# Minibinder candidates for an Asgard group 4Fe-4S ferredoxin

Target, a 4Fe-4S ferredoxin from the Asgard group: MIREKGRLLLVGSCMMSRYPEIVEEHVKRKGGYAILQVCLEETHVNQAGFKIGSIVRYSNLEEVVALTVDGSPHCVQLHFVIEDIKRHFTPDVETDHYVVERGKVHQISPKAVKRARHLSKIQKMFDKG

Starting binder: GYILIVPVYREGDDDLEAYEFLEDYYYDEEEHILSAEATFYSDFEPGYYEVFVQVWLGHREPKEEVFTIYIDSDYETININADLSDYQ

Backbone model:
Amino acid sequence: MIREKGRLLLVGSCMMSRYPEIVEEHVKRKGGYAILQVCLEETHVNQAGFKIGSIVRYSNLEEVVALTVDGSPHCVQLHFVIEDIKRHFTPDVETDHYVVERGKVHQISPKAVKRARHLSKIQKMFDKG
Amino acid sequence: GYILIVPVYREGDDDLEAYEFLEDYYYDEEEHILSAEATFYSDFEPGYYEVFVQVWLGHREPKEEVFTIYIDSDYETININADLSDYQ
């Protein structure tokens, strides 16, 4: 039996409390996402990576998306975690990145993730040229 | 305290090769030198890699240093010595 590939949305805990409407909107995209809340201030990146890696091992994922607030090193780590999983465990999975700054959602490119600062500011610089 | 984020990219590549997240470090308060050790595991293709050392203190703009190393093994250990004298 061929199973459809799933879509996983990883959300920082601050997103659930500060912007639940944005999370609800994103979870409904593309026919729906399974959601996993990650609090890297309470959970080390190694535990988060292990948990996500376990889910990937049991799931046939098509896409993994990170949605966080901007400007926190713990939230930035989540964006690196999904890229690390793609590199070492599931190279065929698509990754996507979104950050929220003052209520505005920014889609973040791999080039902006590489610069790993205030990602919304870096993405704006690329967009303006 | 300080948090270190140390992503590694193959030179000229925007796809992540490896990374490390460090909360264990030694800080010399007199010299303002933060020291740590990072170990990376990957099926590295032999070649040059950019190592970004980002030092974070809360939500402040991180201090970043970038250097290039040659890697030809399936793991790499680096010693980090970041001068934080201008990051008070």
């Amino acid at each position: 039996m061929i199973r459809e590939k799933g879509r996983l949305l990883l959300v920082g805990s601050c997103m659930m409390s500060r912007y639940p409407e944005i999370v609800e909107e994103h979870v409904k995209r593309k026919g729906g996402y399974a959601i996993l809340q990650v609090c890297l201030e309470e959970t080390h990146v190694n535990q988060a990576g292990f948990k996500i890696g376990s889910i990937v091992r049991y799931s046939n994922l098509e896409e993994v998306v990170a949605l966080t607030v901007d400007g926190s090193p713990h939230c930035v780590q989540l964006h690196f975690v999904i890229e690390d999983i793609k590199r070492h465990f599931t190279p065929d999975v698509e990754t996507d990145h979104y950050v929220v700054e003052r209520g505005k959602v920014h889609q973040i490119s791999p080039k902006a993730v590489k610069r790993a600062r205030h990602l919304s500011k870096i993405q704006k610089m690329f967009d303006k040229g | 305290g300080y948090i270190l984020i140390v992503p590694v990219y193959r030179e000229g590549d925007d796809d992540l090769e490896a990374y490390e997240f460090l909360e264990d470090y030694y800080y010399d308060e007199e010299e303002h030198i933060l020291s740590a050790e990072a170990t990376f595991y990957s099926d590295f293709e032999p070649g040059y890699y950019e190592v970004f050392v980002q030092v974070w203190l809360g939500h402040r703009e991180p201090k970043e240093e970038v250097f290039t190393i040659y890697i030809d093994s399936d793991y790499e250990t680096i010693n980090i010595n970041a001068d934080l004298s201008d990051y008070q």

Every structure here is computed, and every binding outcome is inferred from those structures rather than measured.

## Candidate 1

The changes are Ser42→Gly, at a loop residue hydrogen-bonded to target Arg87 and His88, and Gln54→His, at a strand 5 residue grazing target Ala116. Following them, the target is predicted to be bound far worse than by the baseline, the starting design. No reliable pose emerges, so the cause is unclear.

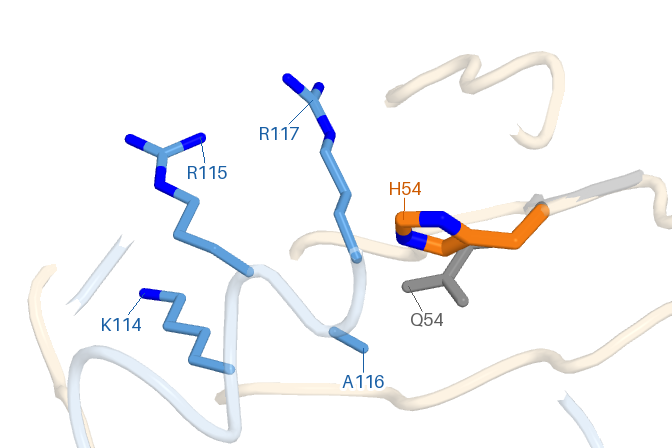
Gln54→His near target Lys114, Arg115, Ala116 and Arg117, with old side chains gray, new ones orange and target residues blue. These views use one predicted model apiece and draw its polar contacts as dashes; the text follows the consensus of the predictions, so the two can differ.

## Candidate 2

Asp14→Ser and Glu23→Tyr replace loop residues that respectively salt-bridge target Lys114 and hydrogen-bond target His44. Trp56→Asp replaces a strand 5 ring resting against target Ser72, Pro73, Val76 and Arg117. According to the structural model, binding decreases sharply. Placement is uncertain, but a small charged group probably cannot cover tryptophan's largely nonpolar patch.

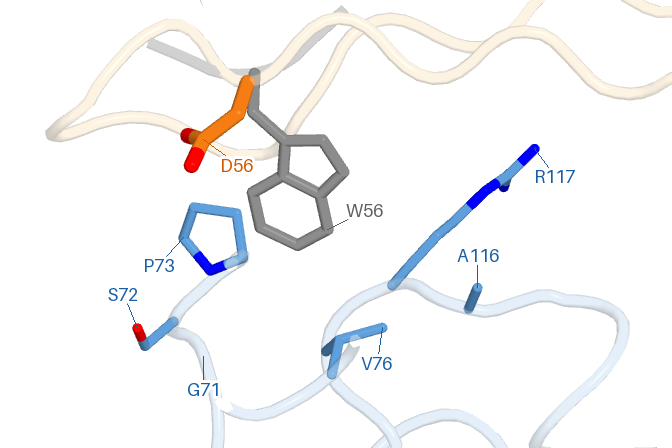
Trp56→Asp near target Pro73, Val76 and Arg117.

## Candidate 3

Tyr9 (strand 1) lies against target Lys114, Glu17 (strand 2) salt-bridges target Arg87, and Gln54 grazes target Ala116. Consider Tyr9→Lys, Glu17→Ala and Gln54→Ala, which together worsen predicted binding. The complex is ill-defined. Putting lysine beside lysine and removing an ion pair could both contribute.

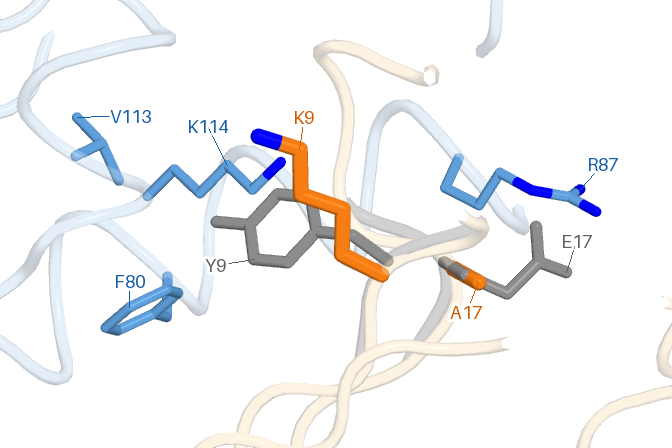
Tyr9→Lys and Glu17→Ala near target Arg87 and Lys114.

## Candidate 4

The changes are Ile5→Asn, Phe21→Tyr and Phe52→Tyr. Ile5 (strand 1) meets target Pro73, Gln77 and Phe80; Phe21 (strand 2) meets target Val45 and Gln77; Phe52 (strand 5) meets target Lys114. Against the baseline, the variant is predicted to bind much more weakly. It has no dependable pose, though polar groups at positions 5 and 21 may be costly to bury.

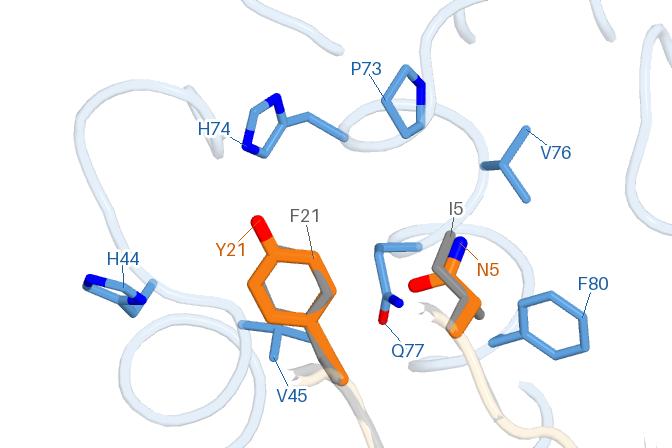
Ile5→Asn and Phe21→Tyr near target Val45, Pro73, Gln77 and Phe80.

## Candidate 5

Ala18→Pro alters a strand 2 residue brushing target Asp84 and His88. On strand 5, Glu50→Ala and Phe52→Trp alter a salt bridge and a ring contact with target Lys114. Carrying these, the binder is expected to bind far worse than the baseline. The model cannot place it convincingly. Proline lacks a backbone NH and may disrupt the strand.

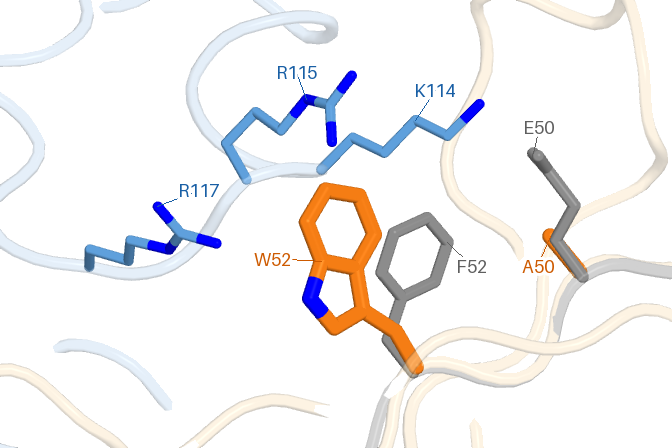
Glu50→Ala and Phe52→Trp near target Lys114, Arg115 and Arg117.

## Candidate 6

Glu17→Leu and the loop change Asp43→Ala replace salt-bridge partners of target Arg87, while Glu64→Leu (strand 6) replaces one of target Arg117. For this target, the variant is a worse predicted binder than the baseline. Its pose is unresolved, but neutral side chains plausibly leave the arginines' charges unmatched.

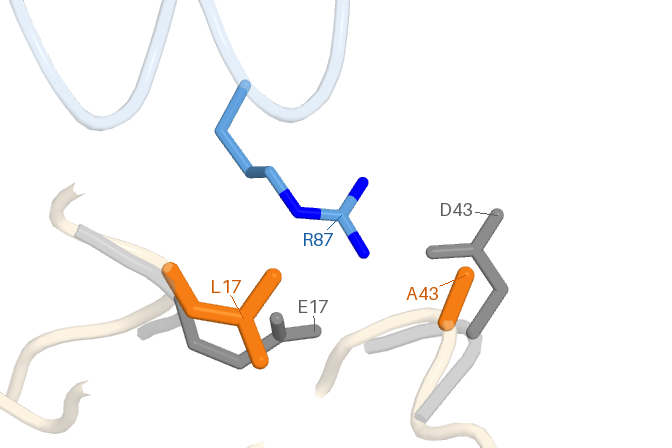
Glu17→Leu and Asp43→Ala near target Arg87.

## Candidate 7

Tyr19→Trp enlarges a strand 2 ring nestled against target Phe80, Val81 and Asp84, and Gln54→His again alters the residue near target Ala116. Following these changes, the target is predicted to be bound far worse. No trustworthy arrangement appears. Tryptophan may be too bulky here, although its effect is not isolated.

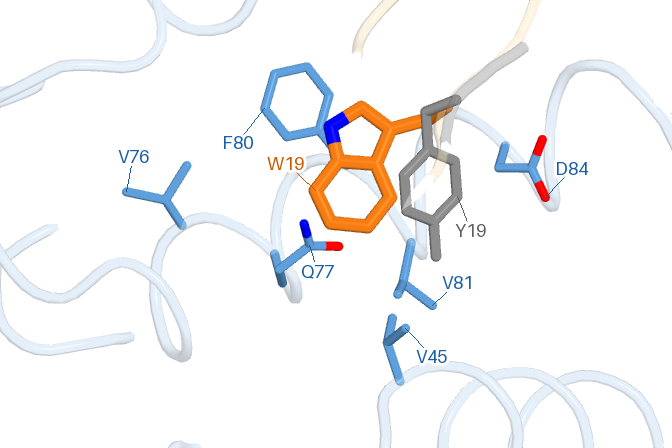
Tyr19→Trp near target Phe80, Val81 and Asp84.

## Candidate 8

Ile3→Thr, at a strand 1 residue skimming target Pro73 and His74, joins Ser42→Gly and Gln54→His from candidate 1. According to the model, binding increases, and this becomes the baseline.

His54 hydrogen-bonds the backbone of target Lys114 and lies against Arg115 and Ala116. Binder Trp56 also reaches target Ala116, and binder Glu64 salt-bridges target Arg115. Gly42 makes no steady contact. Only Thr3 separates this design from candidate 1, so it matters in this combination, but its faint contact with target Gln77 does not explain why.

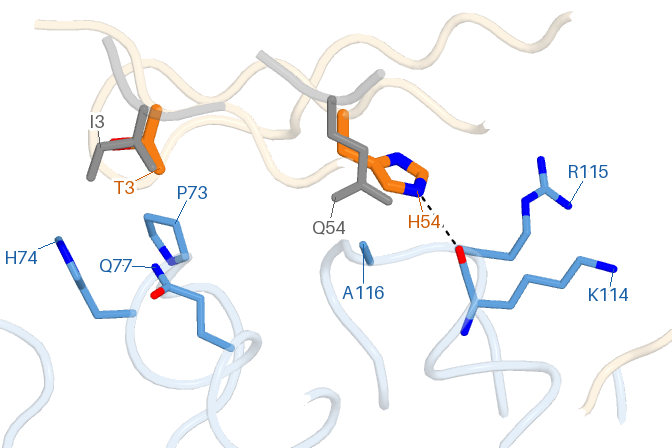
Ile3→Thr and Gln54→His near target Pro73, Gln77, Lys114, Arg115 and Ala116.

## Candidate 9

Tyr9 and Phe52 both touch target Lys114, and His54 bonds to its backbone. Consider Tyr9→Phe, Phe52→Asp and His54→Asp, which greatly worsen predicted binding. No clear pose remains. Aspartates match the nearby positive charge, but probably cannot replace the rings' broad contact surfaces.

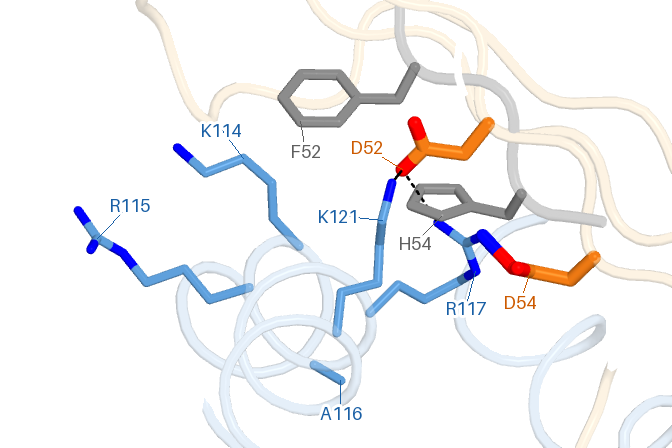
Phe52→Asp and His54→Asp near target Lys114, Arg115 and Arg117.

## Candidate 10

The changes are Tyr19→Phe, Asp43→Asn and Phe52→Tyr. Tyr19 meets target Phe80 and Asp84, Asp43 now only brushes target Arg87, and Phe52 meets target Lys114. The variant and the baseline are predicted to bind about equally, so the baseline stays.

The contacts persist, and Phe19 also touches target Val81. The rings at 19 and 52 seem to matter more than a hydroxyl, which points to the other changes in candidate 4.

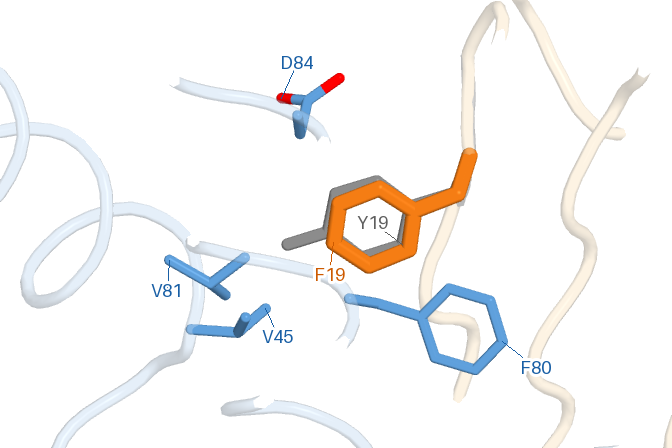
Tyr19→Phe near target Val45, Phe80, Val81 and Asp84.

## Candidate 11

Leu16→Tyr replaces a loop residue against target Phe80, Glu83 and Asp84. Glu50→Arg and Phe52→Trp replace the salt bridge and ring at target Lys114. Carrying these, the binder is expected to bind far worse than the baseline. With no settled pose, crowding by larger rings and repulsion between arginine and lysine are only possible explanations.

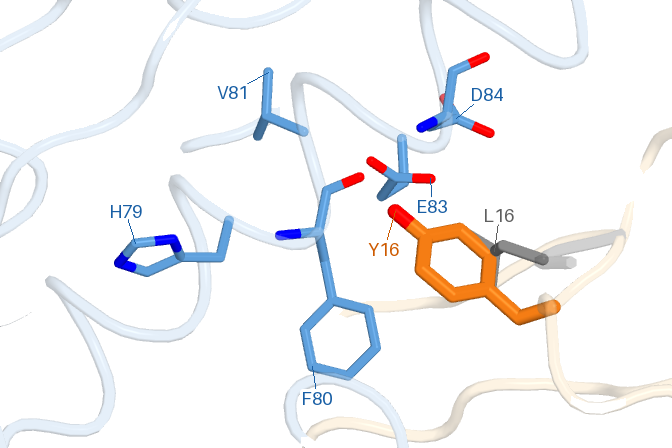
Leu16→Tyr near target Phe80, Glu83 and Asp84.

## Candidate 12

His54→Phe replaces the hydrogen-bond partner of target Lys114's backbone. Trp56→Phe shrinks a ring spanning target Gly71, Ser72, Pro73, Val76, Ala116 and Arg117. The variant is a worse predicted binder of the target than the baseline.

Phe54 still touches target Arg115 and Ala116 but cannot make the bond, and Phe56 retains only target Pro73. These losses apparently outweigh new contacts from binder Thr3 and Phe21 to target Pro73 and His74, respectively.

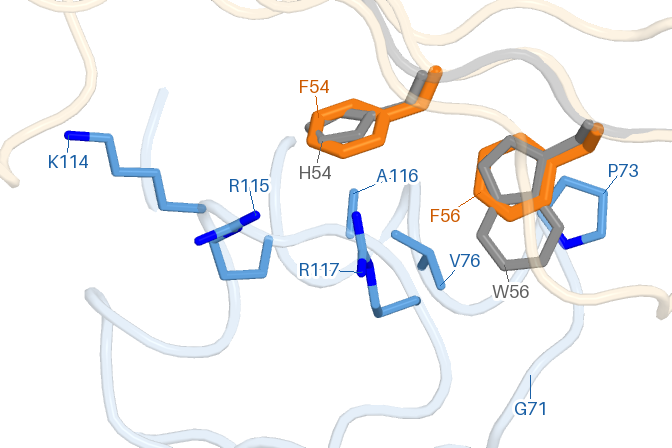
His54→Phe and Trp56→Phe near target Pro73, Val76, Arg115 and Ala116.

## Candidate 13

Glu17→Ala removes the salt bridge to target Arg87, and Phe52→Leu removes the ring at target Lys114. Following both, the target is predicted to be bound far worse. The pose is uncertain. Every candidate lacking Glu17 has fared poorly, suggesting its charge matters, though it never changes alone.

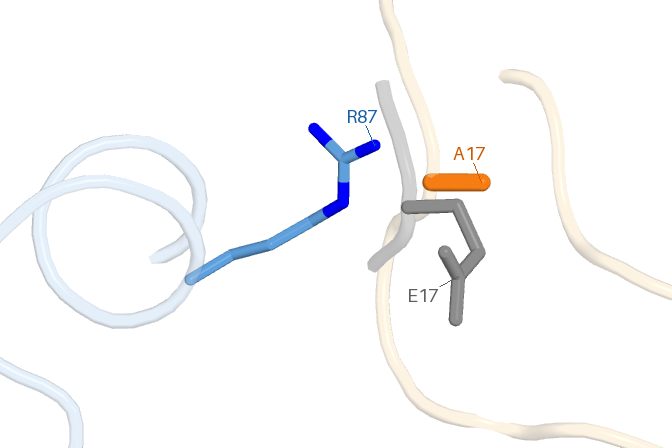
Glu17→Ala near target Arg87.

## Candidate 14

The changes are Tyr9→His, Asp13→Ile and Leu16→Lys. Tyr9 touches target Lys114, the loop residue Asp13 makes a backbone hydrogen bond to it, and Leu16 meets target Phe80, Glu83 and Asp84. According to the model, binding decreases steeply, without a credible pose. Lysine could pair with those acids, yet may cover Phe80 less well than leucine.

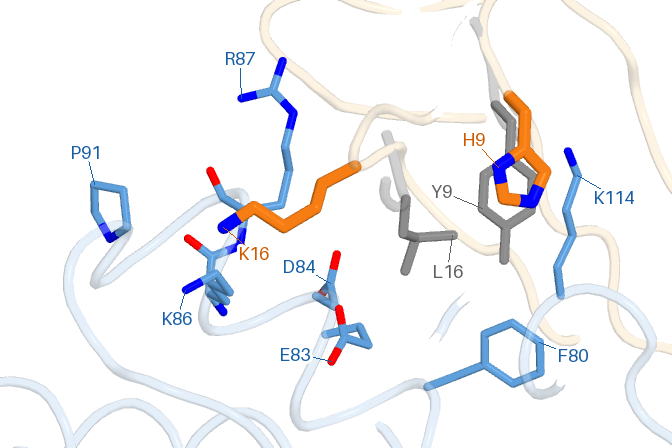
Tyr9→His and Leu16→Lys near target Phe80, Glu83, Asp84 and Lys114.

## Candidate 15

Pro7 (strand 1) touches target Phe80, while Asp15 (loop) and Thr39 (strand 4) have no steady target contact. Consider Pro7→Ser, Asp15→Lys and Thr39→Asp, which greatly improve predicted binding and give a new baseline.

Ser7 keeps the Phe80 contact, and the other two still make none. Binder Phe21 trades target Val45 for Pro73 and His74, and binder His54 shifts its bond to target Arg115's backbone. Serine restores a backbone NH and may regularize the strand, but no change can be credited alone.

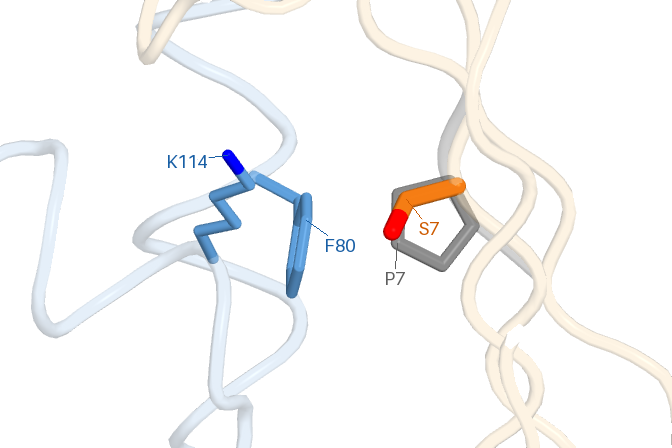
Pro7→Ser near target Phe80 and Lys114.

## Candidate 16

Ser7→Pro restores proline beside target Phe80, Tyr9→Phe alters the ring at target Lys114, and His54→Asn replaces the partner of target Arg115's backbone. Against the baseline, the variant is predicted to bind much more weakly. No firm pose emerges. The result fits a preference for Ser7 and His54, though the lost Tyr9 hydroxyl may also matter.

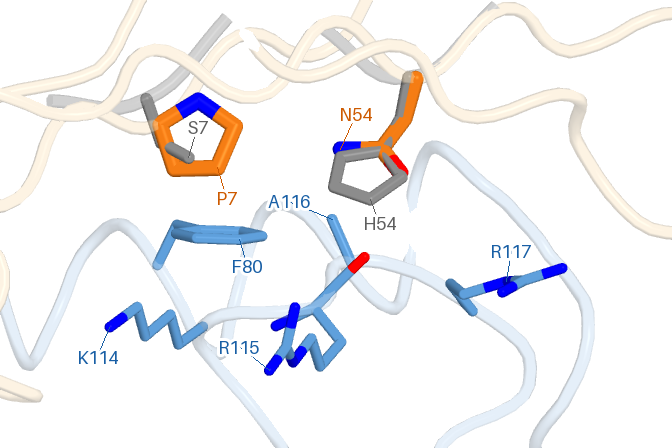
Ser7→Pro and His54→Asn near target Phe80, Arg115 and Ala116.

## Candidate 17

Glu31→Thr (loop) and Ala36→Val (strand 4) alter residues with no steady target contact. Carrying them, the binder is predicted to bind better than the baseline, and both are kept.

Neither new residue contacts the target. Binder Glu23 gains a hydrogen bond to target His74, while binder Glu50 loses its salt bridge to target Lys114. Threonine and valine suit β structure and may steady the fold, but the contacts do not explain the gain.

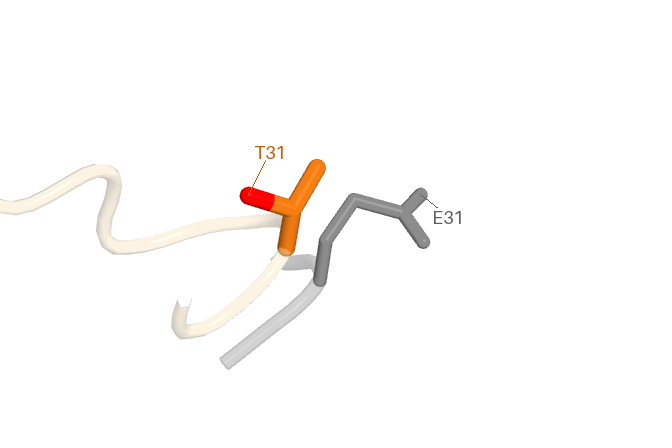
Glu31→Thr, with no target residue close enough to be drawn.

## What the predictions favor

Candidate 17 is the best design overall, with a confidently modelled interface and far better predicted binding than the start. It carries Ile3→Thr, Pro7→Ser, Asp15→Lys, Glu31→Thr, Ala36→Val, Thr39→Asp, Ser42→Gly and Gln54→His.

Final binder: GYTLIVSVYREGDDKLEAYEFLEDYYYDEETHILSVEADFYGDFEPGYYEVFVHVWLGHREPKEEVFTIYIDSDYETININADLSDYQ

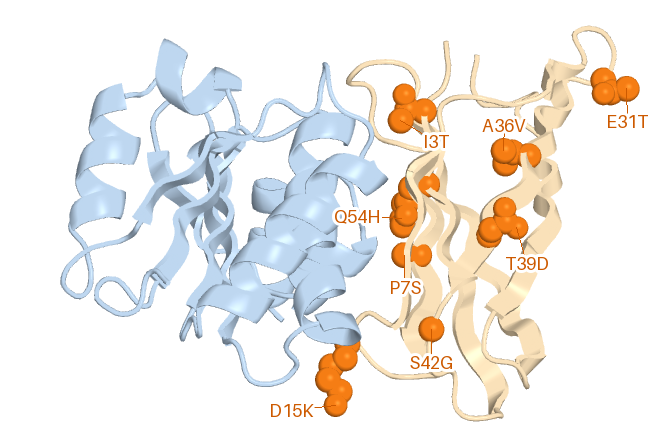
The final complex, with the target pale blue, the binder pale orange and side chains that differ from the start as orange spheres.

The predictions favor a β-sheet face that covers the target's helical surface from Pro73 to Asp84 with nonpolar side chains: binder Ile5, Leu16, Phe21, and tyrosine or phenylalanine at 19. Binder Trp56 supplies the large ring that reaches from target Pro73 and Val76 to Arg117.

Around target Lys114 to Ala116, they favor rings: binder Tyr9, phenylalanine or tyrosine at 52, and His54, which combines packing with a hydrogen bond to the target backbone. Acids meet the surrounding positive charges, with binder Asp14 at target Lys114, Glu17 at Arg87, Glu61 at Arg117, and Glu64 at Arg115 and Arg117. The salt bridge from binder Glu50 appears dispensable.

The predictions disfavor replacing contact rings with acids, shrinking Trp56, neutralizing Glu17, and putting tryptophan at 19 or 52, proline in strands 1 or 2, or positive charge beside target Lys114. Every candidate combines changes, so these preferences for individual positions remain inferences.